# Mutating an antibody against a flavodoxin domain-containing protein

The target is a flavodoxin domain-containing protein from Actinomycetes: MGRALIICTSVSHGNTRKVAEAMGEVLEAPVVAPEEVDGMEGYGLIGFGSGIFLHRFHQQLREFVSALPRQQGRAFVFATSGLPAPRLGPMVRLLQGKGFEVTDTFSCRGFDTWAPFKPVGGIRKGRPDDSDLAAARSFATGLKRTV

The starting antibody Fv, numbered sequentially along each chain: VH: QVQLVQSGAEVKKPGSSVKVSCKASGGTLSRSFIGWVRQAPGQGLEWVGSVTFIFLAANYARKFQGRVTITADKSSNIAYMELTSLRFEDTAVYYCARETSPFLIPGYEDGGPYFDVWGQGTTVTVSS VL: QSALTQPPSASGSPGQSVTISCTGTYNDDGEYDYVSWYQQHAGKVPKLMIFEDSKRASGVPDRFSGSKSGNTASLTVSGLQAEDEADYYCSSKLIDKSIFVFGGGTKLTVL

Here is the predicted structure of the unmutated complex.
């Protein structure tokens, strides 16, 4: 596997960036916002993530991906969401349309004030927690093994 | 303040090509989009395509795909639009315009794109 | 492909209010997001009036207002003045395809 990069839109709570940084430590990948990207060359694996609001990834990330030229290489998708089982498919399809091979997706709960998921992790502040970050690191470790 | 200055008027024959330039002054386009919008006599505004200076990548309206090429030169702050196989209906004023993408600004959380700065327009006349 | 539909004309007398609509129609289940509005006087370059549905561009009088409900955006000009006579265009970007669309334009006549 060549070098990895993680591109992350994280808004006022910073929850998606926490997840991205945990993965970046494992992948030895810089974590950057879309506005910080100068080029996409030289990366064998690129991660794309944001919070999901109203069933969509953040507009910043969607516009960034949509503006990319034809790409080659492998991508993964990650999200934080106040609801369980967020819809990652639309971002996967957007990246595939740009030529990426999208092999893996990850999600966990972010700061959640009204999620229907119940008492275990329903409406709780402090997410993502250490368990969520450990899951993110485990996911990233799996990415290193698949080349 | 960024100003967009376009190349001068062109008179072309059918079947030929035209290349219009759009140079920014008073600022940089290095993290911007430039869109091309045309207006035929007595007609409305029509988006032709846009290019991002970040990736030098272009997107085109379906109507123009195959006949238009939009490029950018990051170092000179110039965008170009070339339209080939010219027809009489391509007679129009061609504007370049900067697309403001507020979500490319650090810390910005919400907003949508729009054209905030317009060039003066370049008249392209296609006649035999 | 997606289209933005505007009435071809609108008119009002000085001091009245006029509203111009912009309705998005998609055959491919595309999403219509933020709308911007442009004013163009005859022989002049377009000028941004409203962006992000309802925000006025710098220097635009507060008698110009924008709103959006569902798939229809509206530009309202209150206290109509002779200088408001112009063509008005809405525009939006299909974010996931990175393409812009303009409405067909509305010729506003001040009677």

All structures and binding effects here are model predictions, untested by experiment.

## Candidate 1

Valine goes in place of heavy Ala57, which rests against target Pro69, and glutamate in place of light Lys97, which grazes target Ser66. The pair is computed to be strongly unfavorable. Val57 still meets Pro69, but Glu97 makes no lasting contact, and heavy Arg31 loses its salt bridge to target Asp38. Either mutation could be responsible.

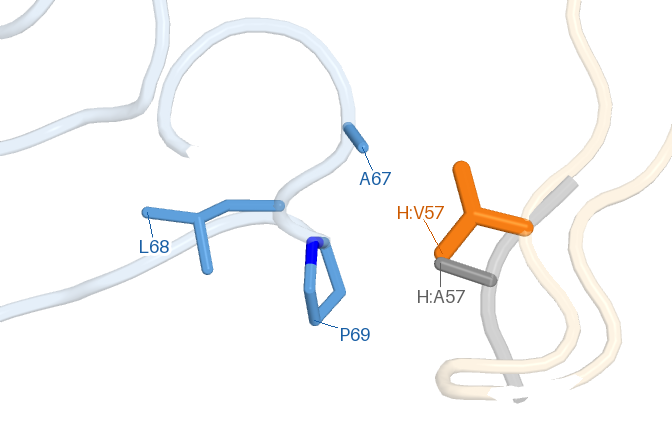
Valine in place of heavy Ala57 near target Ala67, Leu68 and Pro69, with the old side chain gray, the new orange and the target blue. These views use one predicted model apiece and draw its polar contacts as dashes; some don't hold up in repeat predictions, and the text doesn't count them.

## Candidate 2

Methionine goes in place of both heavy Phe33, which packs against target Ala67, and heavy Leu104, which brushes target Glu35. Predicted stability is essentially unchanged, so the incumbent, the best design so far, stays. Met33 lets go of Ala67, suggesting that contact is dispensable, while Met104 still skims Glu35.

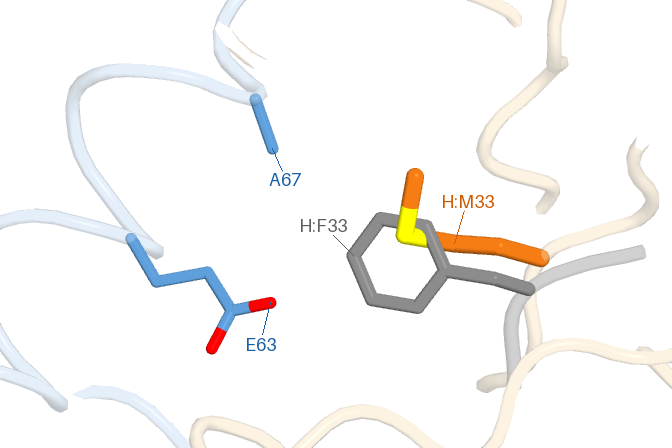
Methionine in place of heavy Phe33, with target Glu63 and Ala67.

## Candidate 3

This candidate has asparagine in place of heavy Thr52, a CDR-H2 residue just reaching target Ala67. The mutation is predicted to stabilize the complex and is carried forward. Asn52 hydrogen-bonds to the Ala67 backbone, probably because its amide extends farther than threonine's hydroxyl.

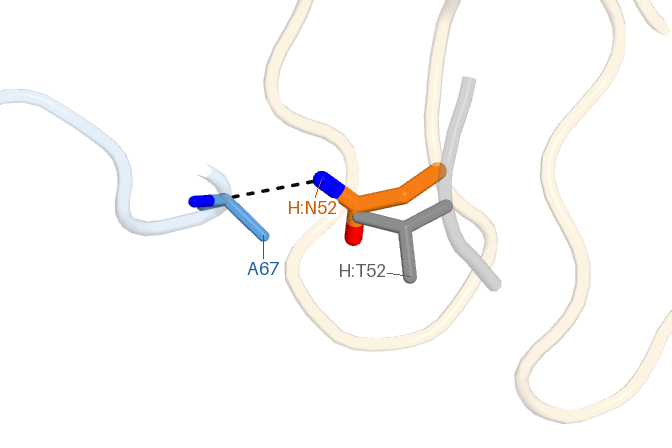
Asparagine in place of heavy Thr52, with target Ala67.

## Candidate 4

In CDR-H3, isoleucine goes in place of heavy Phe103 and valine in place of heavy Leu104. Phe103 lies against target His58, Gln59, Gln60 and Glu63, its backbone hydrogen-bonded to Gln60; Leu104 now meets target Phe64. The result is computed to be highly unfavorable, with no reliable binding orientation. Both newcomers branch next to the backbone, which might distort the loop.

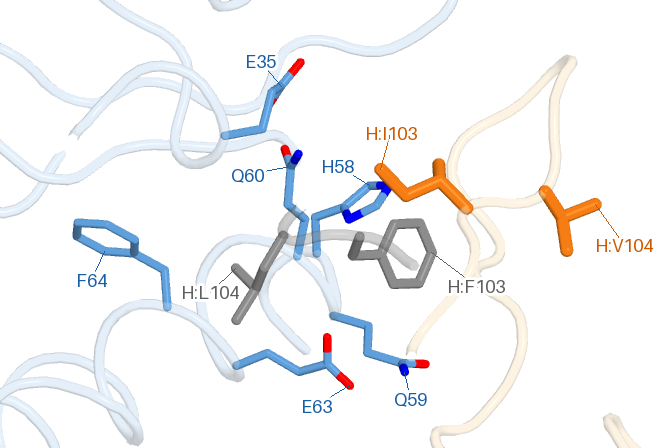
Isoleucine and valine in place of heavy Phe103 and Leu104, overlaid on the incumbent's pose near target Glu35, Gln60 and Phe64.

## Candidate 5

Leucine goes in place of the same heavy Phe103, and proline in place of light Ala57, which has no lasting target contact. Together they are computed to be favorable, and both join the incumbent. Leu103 keeps the Gln59 and Gln60 packing and the backbone bond, heavy Pro106 gains target Glu35, and Pro57 stays off the target. A smaller residue at 103 may seat the loop better, though neither mutation is tested alone.

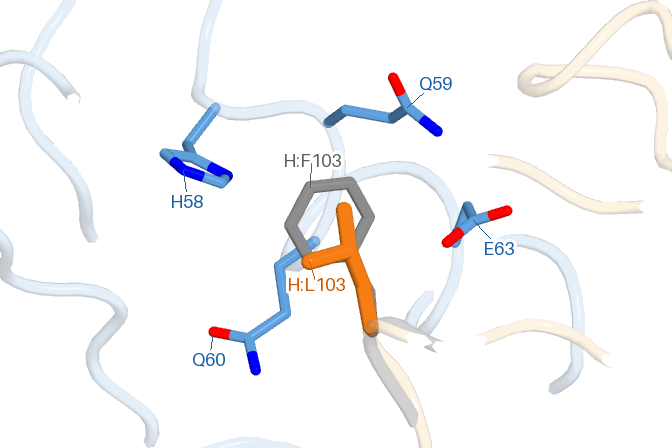
Leucine in place of heavy Phe103, with target His58, Gln59, Gln60 and Glu63.

## Candidate 6

Here glycine stands in place of heavy Arg31 and asparagine in place of heavy Pro106. Both originals touch target Glu35; Arg31 also pairs with target Asp38 and hydrogen-bonds to the backbone of Pro34, Glu35 and Val37. The combination is predicted to destabilize the complex severely, leaving its arrangement uncertain. Losing arginine's grip on this acidic patch is a plausible cause, as is losing proline's stiffness.

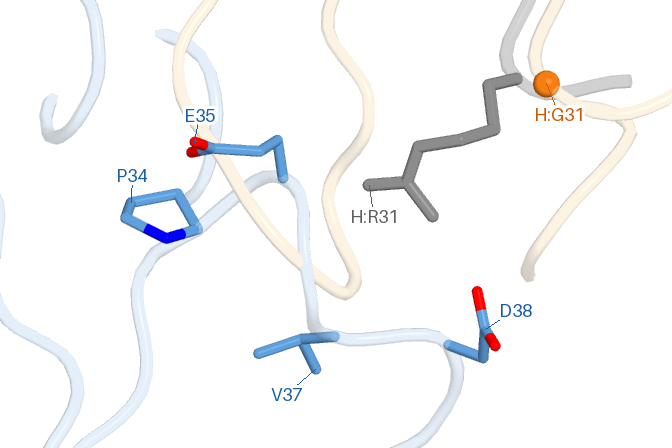
Glycine in place of heavy Arg31, overlaid on the incumbent's pose near target Pro34, Glu35, Val37 and Asp38.

## Candidate 7

Tyrosine goes in place of heavy Glu99, which makes no sustained target contact. The computed effect is unfavorable. Tyr99 also stays off the target, yet light Ile95 loses its backbone bond to target Ser66 and heavy Arg31 its bond to Pro34. The ring may shift the loops indirectly.

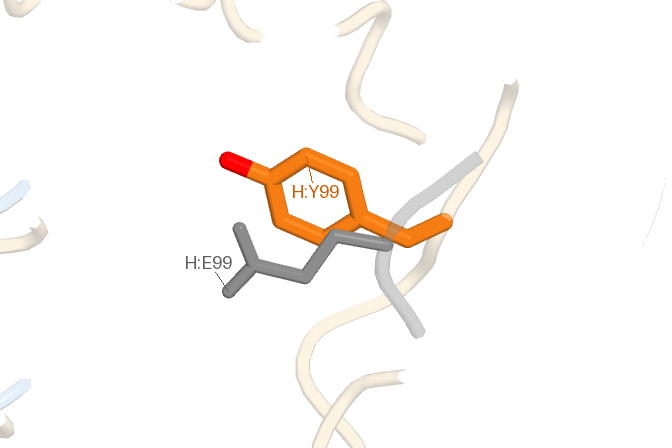
Tyrosine in place of heavy Glu99, with no target residue near enough to draw.

## Candidate 8

Next comes tyrosine in place of heavy Ser101, which grazes target Glu63. Marked destabilization is predicted. Tyr101 packs against Glu63, but heavy Arg31 loses contacts with target Pro34 and Glu35, and heavy Phe55 leaves Gly39. The added bulk seems to displace neighboring loops.

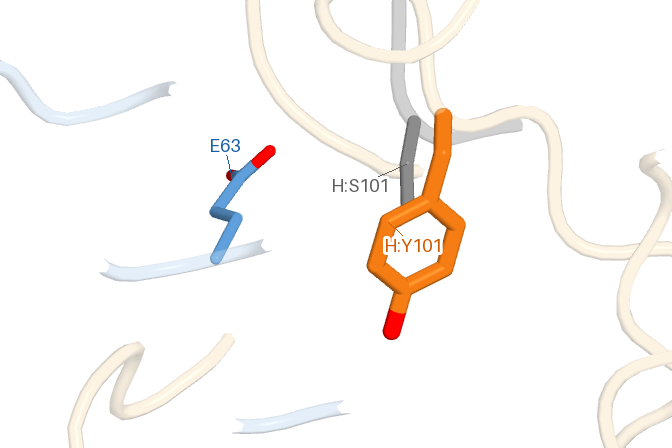
Tyrosine in place of heavy Ser101, with target Glu63.

## Candidate 9

Alanine goes in place of light Asp33, lightly touching target Gln59 and Arg62. The mutation is computed to be neutral and is not kept. Ala33 loses those contacts, while light Glu31 gains a possibly compensating salt bridge to Arg62.

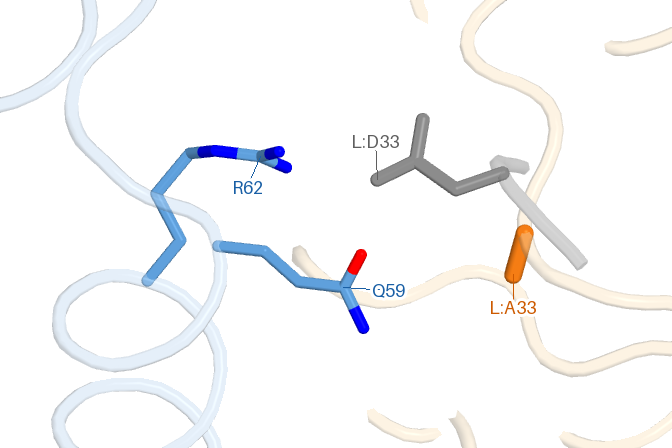
Alanine in place of light Asp33, with target Gln59 and Arg62.

## Candidate 10

This candidate has tryptophan in place of heavy Leu103, against target Gln59 and Gln60, and proline in place of light Ser98, against target Ser66. The prediction is strongly unfavorable. Trp103 spreads onto target Pro34, Glu63, Phe64 and Ala67, but Pro98 hardly reaches Ser66, and heavy Arg31 loses contacts with Pro34 and Glu35. Crowding by tryptophan or strain from proline may outweigh the wider contact.

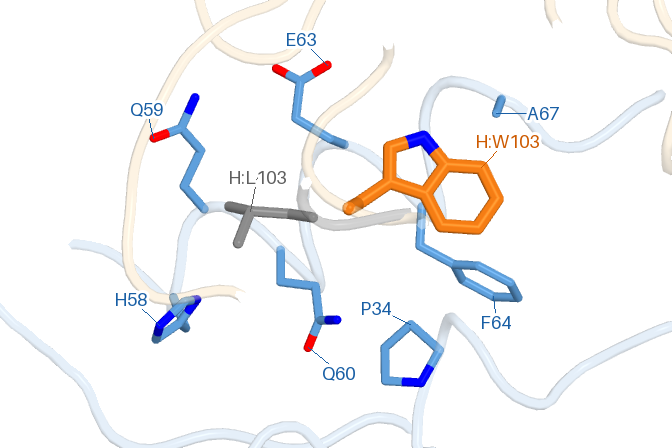
Tryptophan in place of heavy Leu103, with target Pro34, Gln60, Glu63, Phe64 and Ala67.

## Candidate 11

Leucine goes in place of heavy Phe55, which covers target Val37, Asp38, Gly39, Phe64, Leu68 and Pro69, and arginine in place of heavy Leu103, beside Gln59 and Gln60. These mutations are predicted to destabilize the complex. Arg103 adds a hydrogen bond to Gln59 and a salt bridge to target Glu63, but Leu55 reaches only target Met40 and Pro69. Lost aromatic packing may cost more than the polar bonds repay.

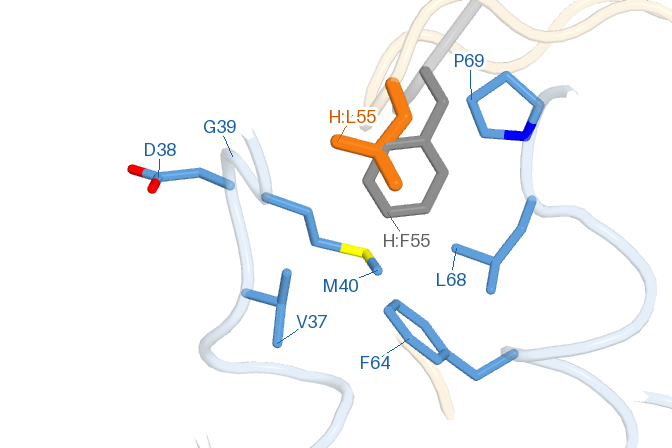
Leucine in place of heavy Phe55, with target Val37, Met40, Phe64, Leu68 and Pro69.

## Candidate 12

Aspartate goes in place of light Glu31, salt-bridged to target Arg56, and lysine in place of light Tyr34, which skims target Gln59. Computed stability hardly moves, and the incumbent remains. Asp31 retains the bridge and Lys34 the faint contact, suggesting either acid can serve Arg56.

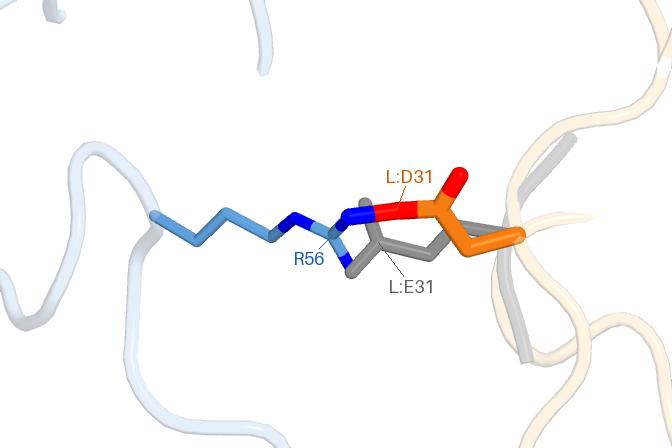
Aspartate in place of light Glu31, with target Arg56.

## Candidate 13

Serine stands in place of heavy Leu104, now packed against target Glu63 and Phe64. This is computed to be unfavorable. Ser104 loses both contacts, and heavy Leu103 its backbone bond to target Gln60. A long hydrophobic side chain probably steadies the loop.

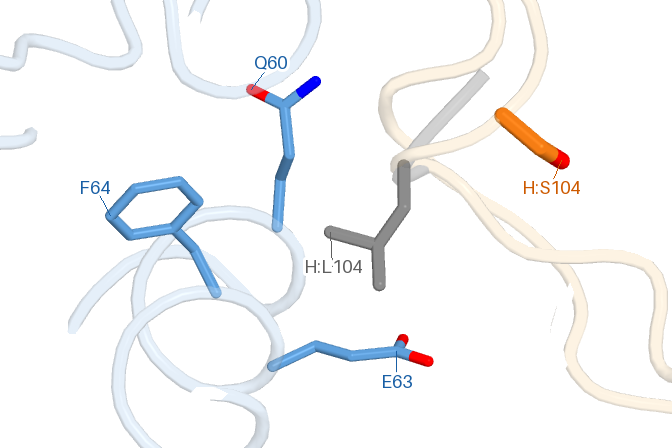
Serine in place of heavy Leu104, with target Gln60, Glu63 and Phe64.

## Candidate 14

Threonine returns in place of heavy Asn52, which hydrogen-bonds to the target Ala67 backbone. The reversal is predicted to destabilize the complex. Thr52 only brushes Ala67, supporting the inference that the bond explains asparagine's advantage.

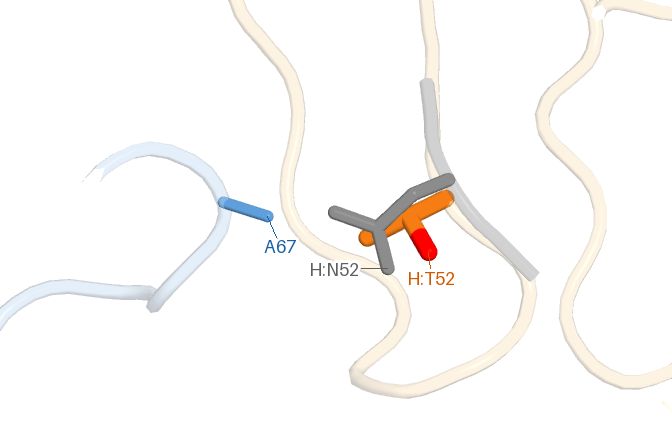
Threonine in place of heavy Asn52, with target Ala67.

## Candidate 15

Lysine goes in place of heavy Ile105, grazing target Glu35, and glutamine in place of light Ile95, which lies along target Gln59, Arg62 and Glu63 and bonds through its backbone to Ser66. The pair is computed to be very unfavorable. Gln95 hydrogen-bonds to target Arg56 instead, and the Lys105 backbone takes over Gln60 from heavy Leu103. Either mutation may pull the loops out of register along the helix.

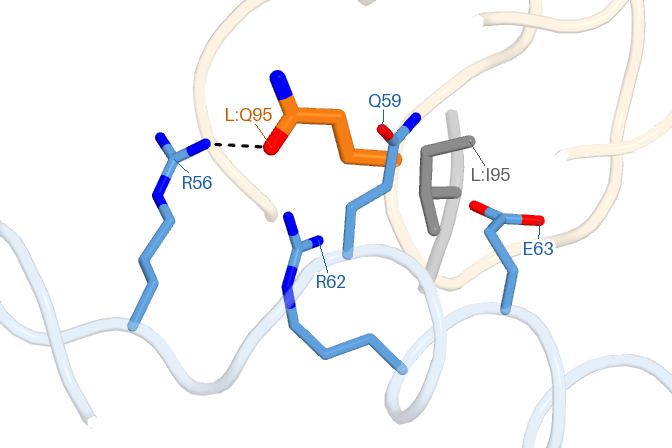
Glutamine in place of light Ile95, with target Arg56, Gln59, Arg62 and Glu63.

## What this target wants

Candidate 5, carrying heavy Asn52, heavy Leu103 and light Pro57, is the best design, with a confidently modelled interface and far greater predicted stability than the start.

Its sequence: VH: QVQLVQSGAEVKKPGSSVKVSCKASGGTLSRSFIGWVRQAPGQGLEWVGSVNFIFLAANYARKFQGRVTITADKSSNIAYMELTSLRFEDTAVYYCARETSPLLIPGYEDGGPYFDVWGQGTTVTVSS VL: QSALTQPPSASGSPGQSVTISCTGTYNDDGEYDYVSWYQQHAGKVPKLMIFEDSKRPSGVPDRFSGSKSGNTASLTVSGLQAEDEADYYCSSKLIDKSIFVFGGGTKLTVL

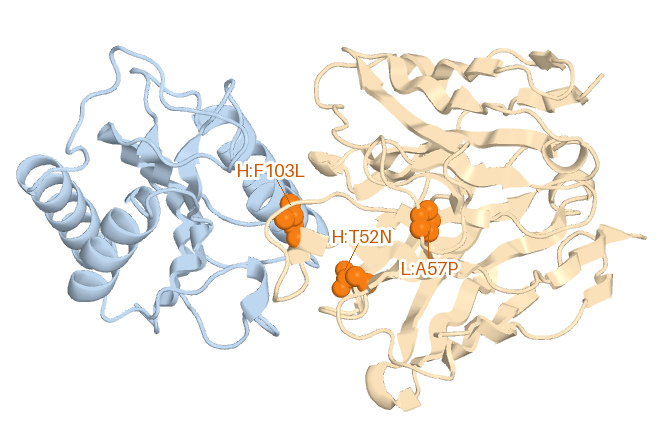
The final complex, with the target pale blue, the antibody pale orange and the mutated side chains as orange spheres.

The predictions favor an amide at heavy 52 for the target Ala67 backbone and a long hydrophobic residue at heavy 104 against target Phe64. On evidence from paired mutations, they also favor heavy Arg31 at the acidic Glu35 and Asp38 patch, an aromatic ring at heavy 55 over Phe64, Leu68 and Pro69, and heavy Leu103 and light Ile95 along the target helix bearing Gln59. The acids at light 31 and 96 complement target Arg56 and Arg62, though their necessity is untested.

The predictions argue against tyrosine at heavy 99 or 101, serine at heavy 104, and trading established packing for new polar bonds. Extra contacts can accompany a weaker modelled complex, so check what the rest of the interface gives up.